Biochemist: The target is a bacterial group II intron maturase-specific domain-containing protein.

Target sequence: MSVDNLLSLTCNAGKLFVSFAPAVSGKAAKAMRQQMRRWQLHHRNDLALTDVVKRFRPVLLGWVRYYGRFRPSALREALPTLDHFLVRWAQRKYKRLRTHKMRAWACLRGLRTRQPTLFPHWELEATVGR

Starting antibody Fv, numbered sequentially along each chain: VH: DVQLQESGPSLVKPSQTLSLTCSVTGDSITSPAWSWIRKFPGNRLEYMGYVFSFGLPIYNPSLKSRISITRDTSKNQYYLDLNSVTTEDTATYYCANTIKGYWGQGTLVTVSA VL: DIVLTQSPATLSVTPGNSVSLSCRASQSVENYLHWYQQKSHESPRLLIKYASTLESGIPSRFSGSGSGTDFTLSINSVETEDFGMYFCQQSHSLDLTFGGGTKLEIK

Folding the sequences together gives this model.
């Protein structure tokens, strides 16, 4: 287990910035995944897709803003996990998907193709690398 | 058959705001990665910025106090405003989608008194 | 900022010979490194994406290799249409940056 994985700030032009060793990305990614887990999205079949987007977009944007310049590997490691949570949410919400994980993934991939900017992490992947 | 066309002034005086328009046909600017890039005399390229569809700007830090990139999806256009220009801002300005490999023809903007 | 250092600054070559152009990143960009060509009076053209994937419509004499911090663009049997500027560009971070360029010119 890595013990070196705190974000470090490097002072630059009067600001204090966090700098990190390459291995620190694993801890940041774990923290983001833990936060997503705490949302318990799989219990929110009461939400429409638009409600899911509205509730979680600001947090995702904050992560892109915070990590996108200096810790992009952490974003790339953590943000695909959100798609797993979205699949589970869809399976709990829609009867036709409930026992069909492969169909639920196909629906999500289709949605991503049609609306690549619906979630920030889809747009991030399209913008800064795949 | 995607086309990007820059338009705007070719001459701007120091201290003024440089304003450019990119008109896009054949694709929607609601898709990702519509950006501004400039080429200086001497052939150096500089990525100026991009704005996520949610309105989050990612600007080159050297420009962030002076740059604004906005869009009008009803016209399928996006814009560059660069405030307080100096002669060092003389460059050829490109609109581009670097992910899809689309570039405008570029427009030379000269900053001089 | 991730700095991309290209070398040599100028490379003179006789058509028919092969060349390699170097791009070194100040920190790892994994494979998020792309190569552009810009001929006189033209807009940049994407040649190679993700270090080694040839863009559609680009001649197979172009190839890319490398990962992390050291990258190479190779041109096998340079043709007269290949002369111009070559730039590397990284998309590893949101602060996208270009290298300083290599001018490929006739010897």
């Amino acid at each position: 287990m890595s013990v070196d994985n705190l974000l470090s700030l490097t002072c630059n032009a009067g600001k204090l910035f966090v700098s990190f060793a390459p291995a620190v990305s694993g801890k940041a990614a774990k923290a983001m995944r833990q936060q997503m887990r705490r949302w318990q999205l799989h219990h929110r079949n009461d939400l429409a897709l638009t409600d899911v987007v509205k509730r979680f977009r600001p947090v995702l944007l904050g992560w892109v803003r915070y990590y996108g310049r200096f810790r992009p590997s952490a974003l790339r490691e953590a943000l695909p996990t959100l798609d797993h949570f979205l699949v589970r949410w869809a399976q709990r919400k829609y009867k036709r998907l409930r026992t069909h994980k492969m169909r639920a993934w196909a629906c999500l991939r289709g949605l991503r193709t049609r609306q690549p900017t619906l979630f920030p992490h889809w747009e991030l992947e399209a913008t800064v690398g795949r | 058959d995607v086309q990007l066309q820059e338009s705007g002034p070719s001459l701007v005086k120091p201290s003024q705001t440089l304003s450019l328009t990119c008109s896009v046909t054949g694709d929607s600017i609601t898709s990702p990665a519509w950006s501004w890039i400039r080429k200086f005399p001497g052939n150096r390229l500089e990525y100026m910025g991009y704005v996520f569809s949610f309105g989050l700007p990612i600007y080159n830090p050297s420009l962030k106090s002076r740059i604004s990139i906005t869009r009008d999806t009803s016209k399928n256009q996006y814009y560059l405003d660069l405030n307080s220009v100096t002669t060092e801002d003389t460059a050829t300005y490109y609109c581009a989608n670097t992910i899809k490999g689309y570039w405008g023809q570029g427009t030379l903007v000269t900053v001089s008194a | 900022d991730i700095v991309l250092t290209q070398s040599p600054a100028t490379l003179s070559v006789t058509p028919g010979n092969s060349v390699s152009l170097s791009c070194r990143a100040s920190q790892s960009v994994e494979n998020y490194l792309h190569w552009y060509q810009q001929k006189s009076h033209e807009s940049p053209r994407l040649l190679i994406k993700y270090a080694s994937t040839l863009e559609s419509g680009i001649p197979s004499r172009f190839s890319g290799s490398g990962s992390g911090t050291d990258f190479t663009l190779s041109i096998n049997s340079v043709e007269t249409e290949d002369f111009g500027m070559y730039f590397c560009q990284q998309s590893h971070s949101l602060d996208l940056t270009f290298g300083g360029g290599t001018k490929l010119e006739i010897k």

Structural biologist: All structures and binding effects here are computed, so they are plausible estimates rather than measurements.

Biochemist: What does light S91->L + D95->W do?

Structural biologist: It scores far below the starting template. In CDR-L3, S91 hydrogen-bonds to target R76 and the backbone of target V128, while D95 forms a salt bridge with target R69. The mutant has no reliable placement. Bulky hydrophobic groups may suit these polar sites poorly, but I cannot separate the replacements.

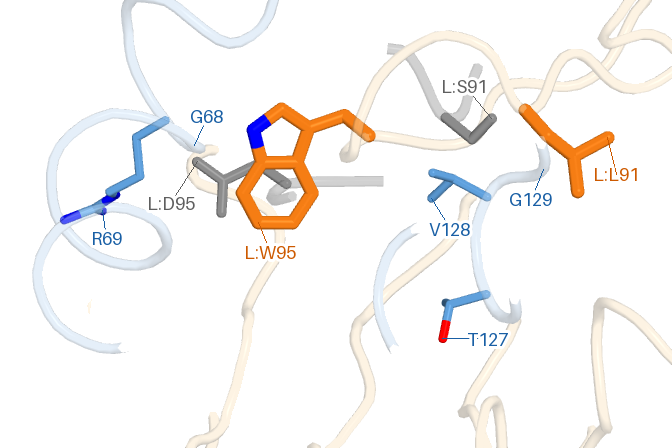
Light S91->L + D95->W near target R69 and V128, with old side chains gray, new ones orange and target residues blue. Each close-up shows one of several predicted models, with close polar atoms joined by dashes; the text counts only contacts that most of the models share.

Biochemist: And light Y32->F + S91->H + S93->P?

Structural biologist: The predicted effect is strongly negative. In the template, light Y32 rests against target R76 and R130, and light S93 only grazes the target. The mutant's position is uncertain. Histidine might crowd the S91 site, or proline might distort CDR-L3.

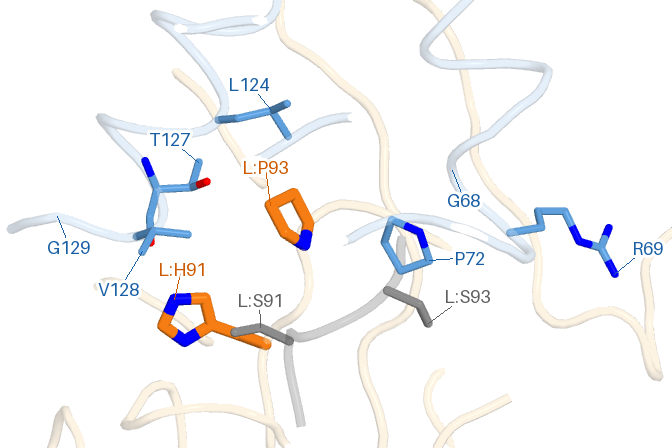
Light S91->H + S93->P near target G68, R69 and V128.

Biochemist: What about heavy F54->M + T98->S + I99->L?

Structural biologist: This is predicted to boost binding and becomes the template. In CDR-H2, M54 keeps phenylalanine's contacts with target R57 and L61 but loses P120. In CDR-H3, L99 meets target V128, whereas isoleucine met A126 and T127; position 98 has no lasting contact either way. Heavy L56 gains target V64 and light Y32 bonds to the target R130 backbone, although heavy Y50 loses its hydrogen bond to target E123. Better hydrophobic fit may contribute, but no replacement can be credited alone.

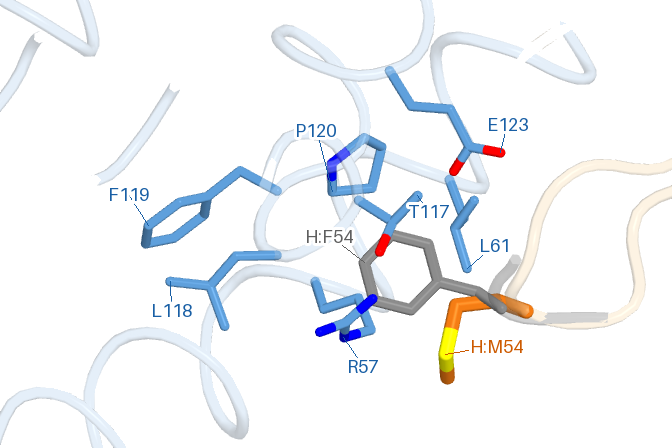
Heavy F54->M beside target R57, L61 and P120.

Biochemist: How does light Y32->I fare?

Structural biologist: It is predicted to be tolerated, scoring about level, so the template stays. This CDR-L1 tyrosine touches target R76, G129 and R130, with hydrogen bonds to both arginines. Isoleucine keeps only nonpolar contact with R76, suggesting that those bonds are dispensable here.

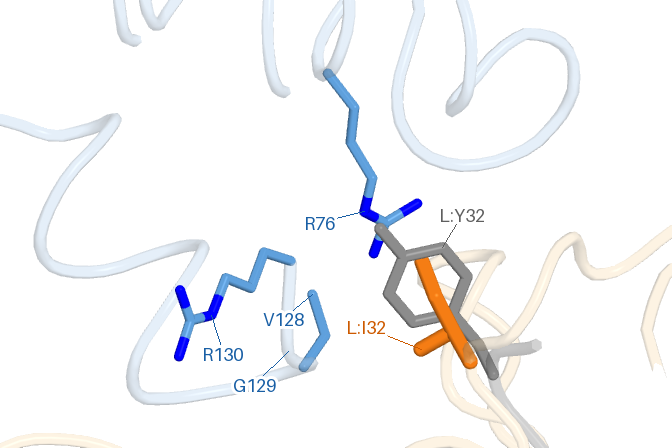
Light Y32->I among target R76, G129 and R130.

Biochemist: What happens with heavy L99->N + light S93->G?

Structural biologist: The mutant scores below the template. Heavy N99 exchanges hydrophobic contact with target V128 for contact and a backbone hydrogen bond with A126. Light G93 loses serine's bond to the target R69 backbone, and light L94 parts from target L124. Light Y50 gains a bond to target R130 as light Y32 loses one. The new polar contacts apparently fail to compensate.

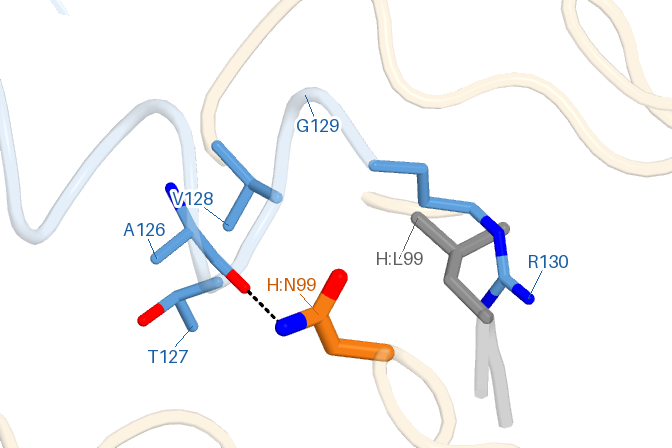
Heavy L99->N near target A126 and V128.

Biochemist: And light Y32->D + H92->E + D95->Q?

Structural biologist: It is predicted to diminish binding sharply. Light D32 forms salt bridges with target R76 and R130, and light E92 adds one with R76. However, the tyrosine ring is gone, light Q95 loses the salt bridge to target R69, and heavy Y59 loses its backbone bond to that arginine. R69 may matter more than the new charge pairs, which also carry a cost for shedding water.

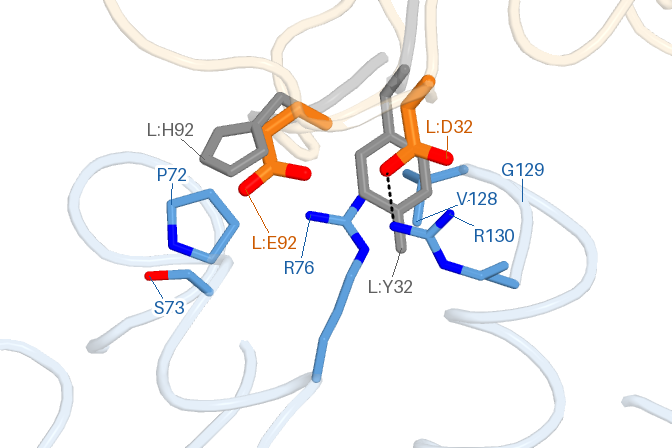
Light Y32->D + H92->E near target R76 and R130.

Biochemist: What does heavy P32->M + light Y32->E + light L94->H give?

Structural biologist: The model predicts severe damage and cannot place the antibody dependably. In the template, heavy P32 in CDR-H1 lies against target P116, T117, E123 and A126. Light L94 touches target G68 and L124 and pairs backbones with G68. Histidine may be too polar there, though losing the proline or tyrosine could also matter.

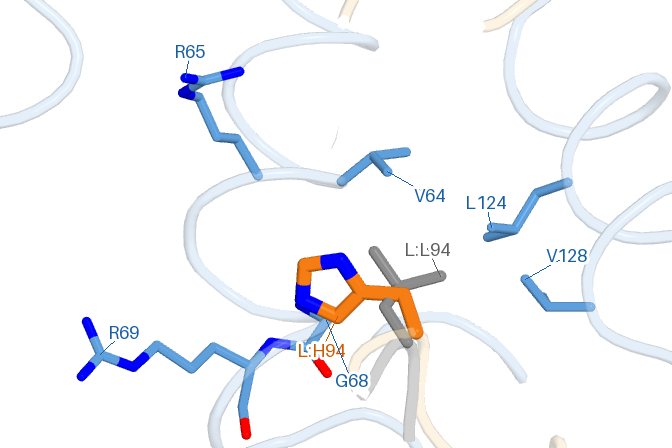
Light L94->H near target G68 and L124.

Biochemist: How about heavy F52->Y + heavy L99->M + light S93->G?

Structural biologist: The predicted effect is negative. Heavy Y52 keeps phenylalanine's contacts with target V64, E123 and L124, adds L61 and P120, and bonds to the P120 and L124 backbones. Meanwhile heavy M99 only brushes target V128, and light G93 loses the bond to target R69. Both mutants that replace L99 and S93 together fall behind, so tyrosine need not be responsible.

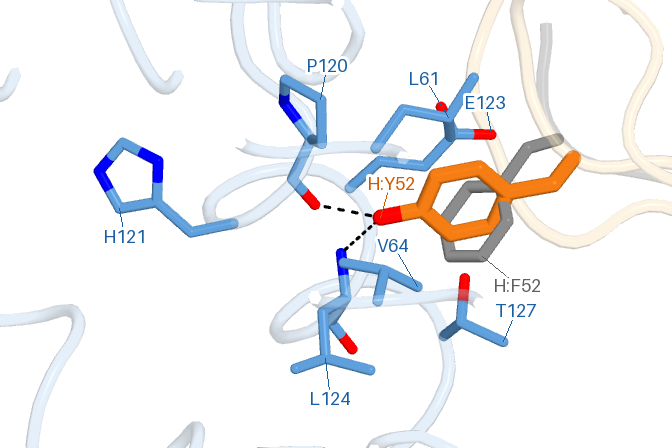
Heavy F52->Y among target V64, P120 and L124.

Biochemist: And heavy S53->Y + light S93->E + light D95->E?

Structural biologist: That scores far below the template, with no trustworthy arrangement. Heavy S53 normally touches target T117 and bonds to target E123 through both backbone and side chain, a fit tyrosine may be too large for. The light replacements could also disturb the bonds to target R69, even though E95 keeps its charge.

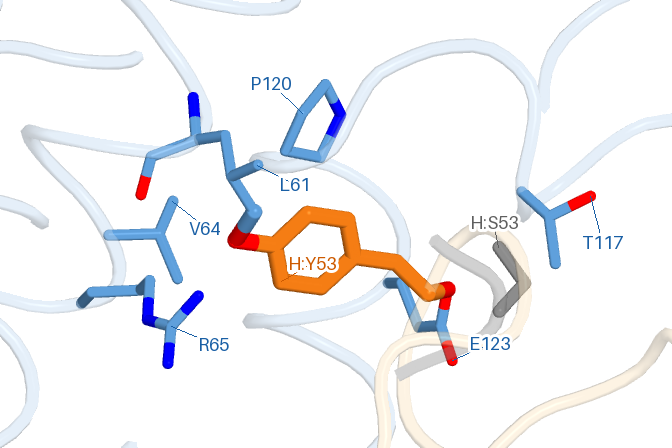
Heavy S53->Y near target T117 and E123.

Biochemist: What comes of heavy P32->A + heavy F52->R + light E30->D?

Structural biologist: It is predicted to be very damaging, and the binding geometry is unresolved. Light E30 hardly reaches target S73 in the template, so I suspect the heavy replacements. Alanine removes the proline ring, and arginine brings charge to a site bordered by target V64 and L124.

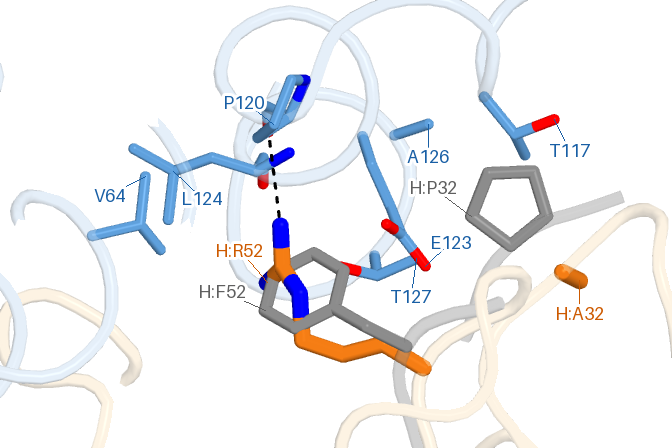
Heavy F52->R + P32->A near target V64, E123, L124 and A126.

Biochemist: What about light L96->F?

Structural biologist: It is predicted to be advantageous and becomes the template. Leucine in this CDR-L3 position scarcely meets target V128, while phenylalanine presses against both T127 and V128, plausibly filling a gap. Light Y32 also gains V128, and light N31 and K49 bond to target R130 and G129, respectively. Some contacts go, including light S91's bond to V128.

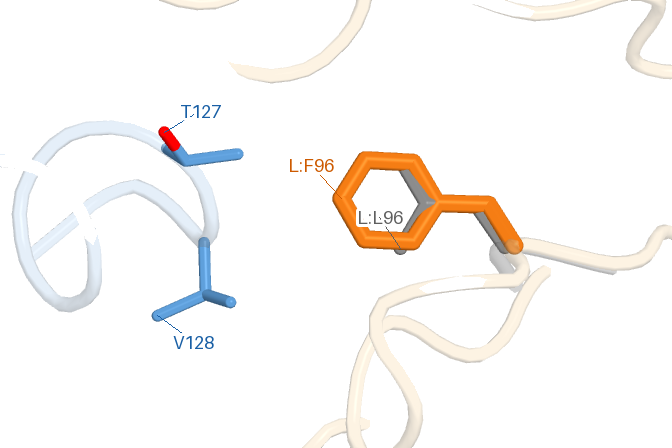
Light L96->F beside target T127 and V128.

Biochemist: And light E30->Q + Y50->M?

Structural biologist: This scores above the template and replaces it. Light Q30 hydrogen-bonds to target R76, where glutamate only skimmed S73. In CDR-L2, M50 keeps contact with target G129 but gives up tyrosine's backbone bonds to V128, G129 and R130. Light H92 gains a bond to R76, and light S91 trades its R76 bond for one to V128. The light N31 and K49 bonds disappear. The rearrangement around R76 may help, but neither replacement is isolated.

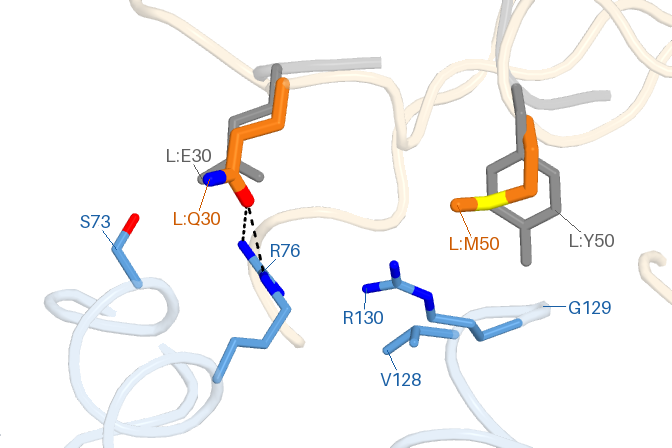
Light Y50->M + E30->Q near target R76 and G129.

Biochemist: What does light K49->R do?

Structural biologist: The predicted effect is neutral, so lysine stays. This framework residue only just reaches target G129, whereas arginine rests on it and bonds to its backbone. The extra contact apparently adds little.

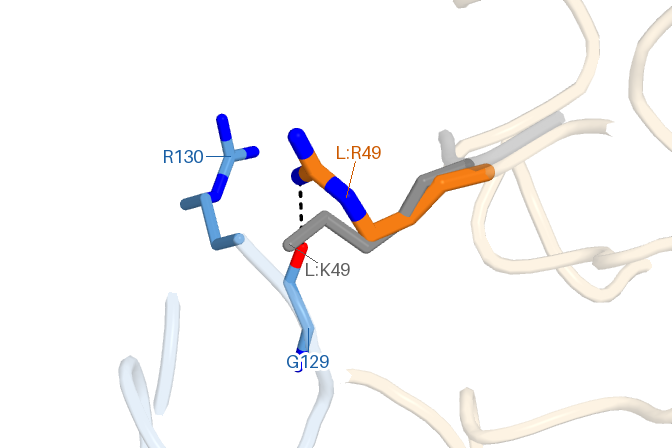
Light K49->R near target G129 and R130.

Biochemist: And light Y32->T + S93->L?

Structural biologist: It is predicted to diminish binding greatly, with no dependable placement. Threonine removes the ring lying against target R76, V128 and R130, and leucine removes the hydroxyl available to the target R69 backbone. Isoleucine at light 32 is tolerated in an earlier template, which casts some suspicion on L93.

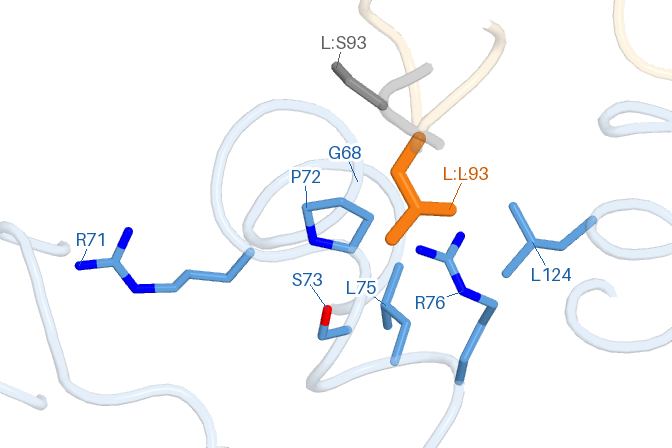
Light S93->L, laid onto the template's pose, near target G68, P72 and R76.

Biochemist: Which design comes out best overall?

Structural biologist: The one combining heavy F54->M + T98->S + I99->L with light E30->Q + Y50->M + L96->F. It scores far above the start, with a confidently predicted interface.

Its sequence: VH: DVQLQESGPSLVKPSQTLSLTCSVTGDSITSPAWSWIRKFPGNRLEYMGYVFSMGLPIYNPSLKSRISITRDTSKNQYYLDLNSVTTEDTATYYCANSLKGYWGQGTLVTVSA VL: DIVLTQSPATLSVTPGNSVSLSCRASQSVQNYLHWYQQKSHESPRLLIKMASTLESGIPSRFSGSGSGTDFTLSINSVETEDFGMYFCQQSHSLDFTFGGGTKLEIK

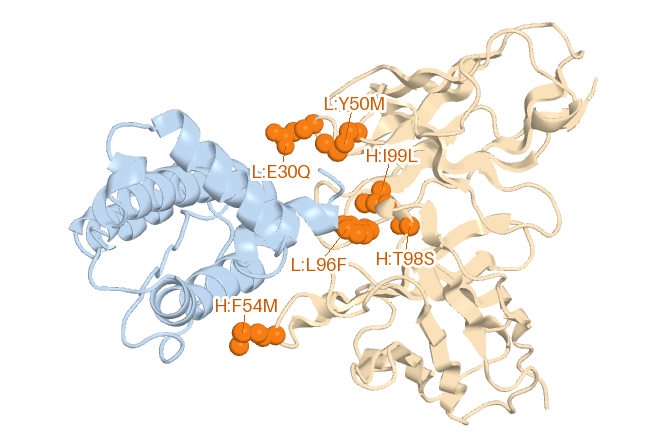
The whole final complex, with the target pale blue, the antibody pale orange and side chains that differ from the start as orange spheres.

Biochemist: So what does this target want from a binder?

Structural biologist: The predictions favor hydrophobic side chains against target L61, V64, L124, T127 and V128, supplied by heavy F52, L56 and L99 and light L94 and F96. Of these, F96 has the clearest support, because it improves the prediction alone.

Around them, the favored design has small serines at heavy 53, light 91 and light 93, bonding to target E123, V128 and R69, respectively. Light D95 pairs with R69, while light Q30 and H92 hydrogen-bond to target R76.

The predictions discourage enlarging those serines, replacing light D95 or heavy P32, and putting polar groups in the hydrophobic sites, although all those warnings come from combined replacements. Extra salt bridges or hydrogen bonds toward target G129 and R130 do not reliably improve predicted binding.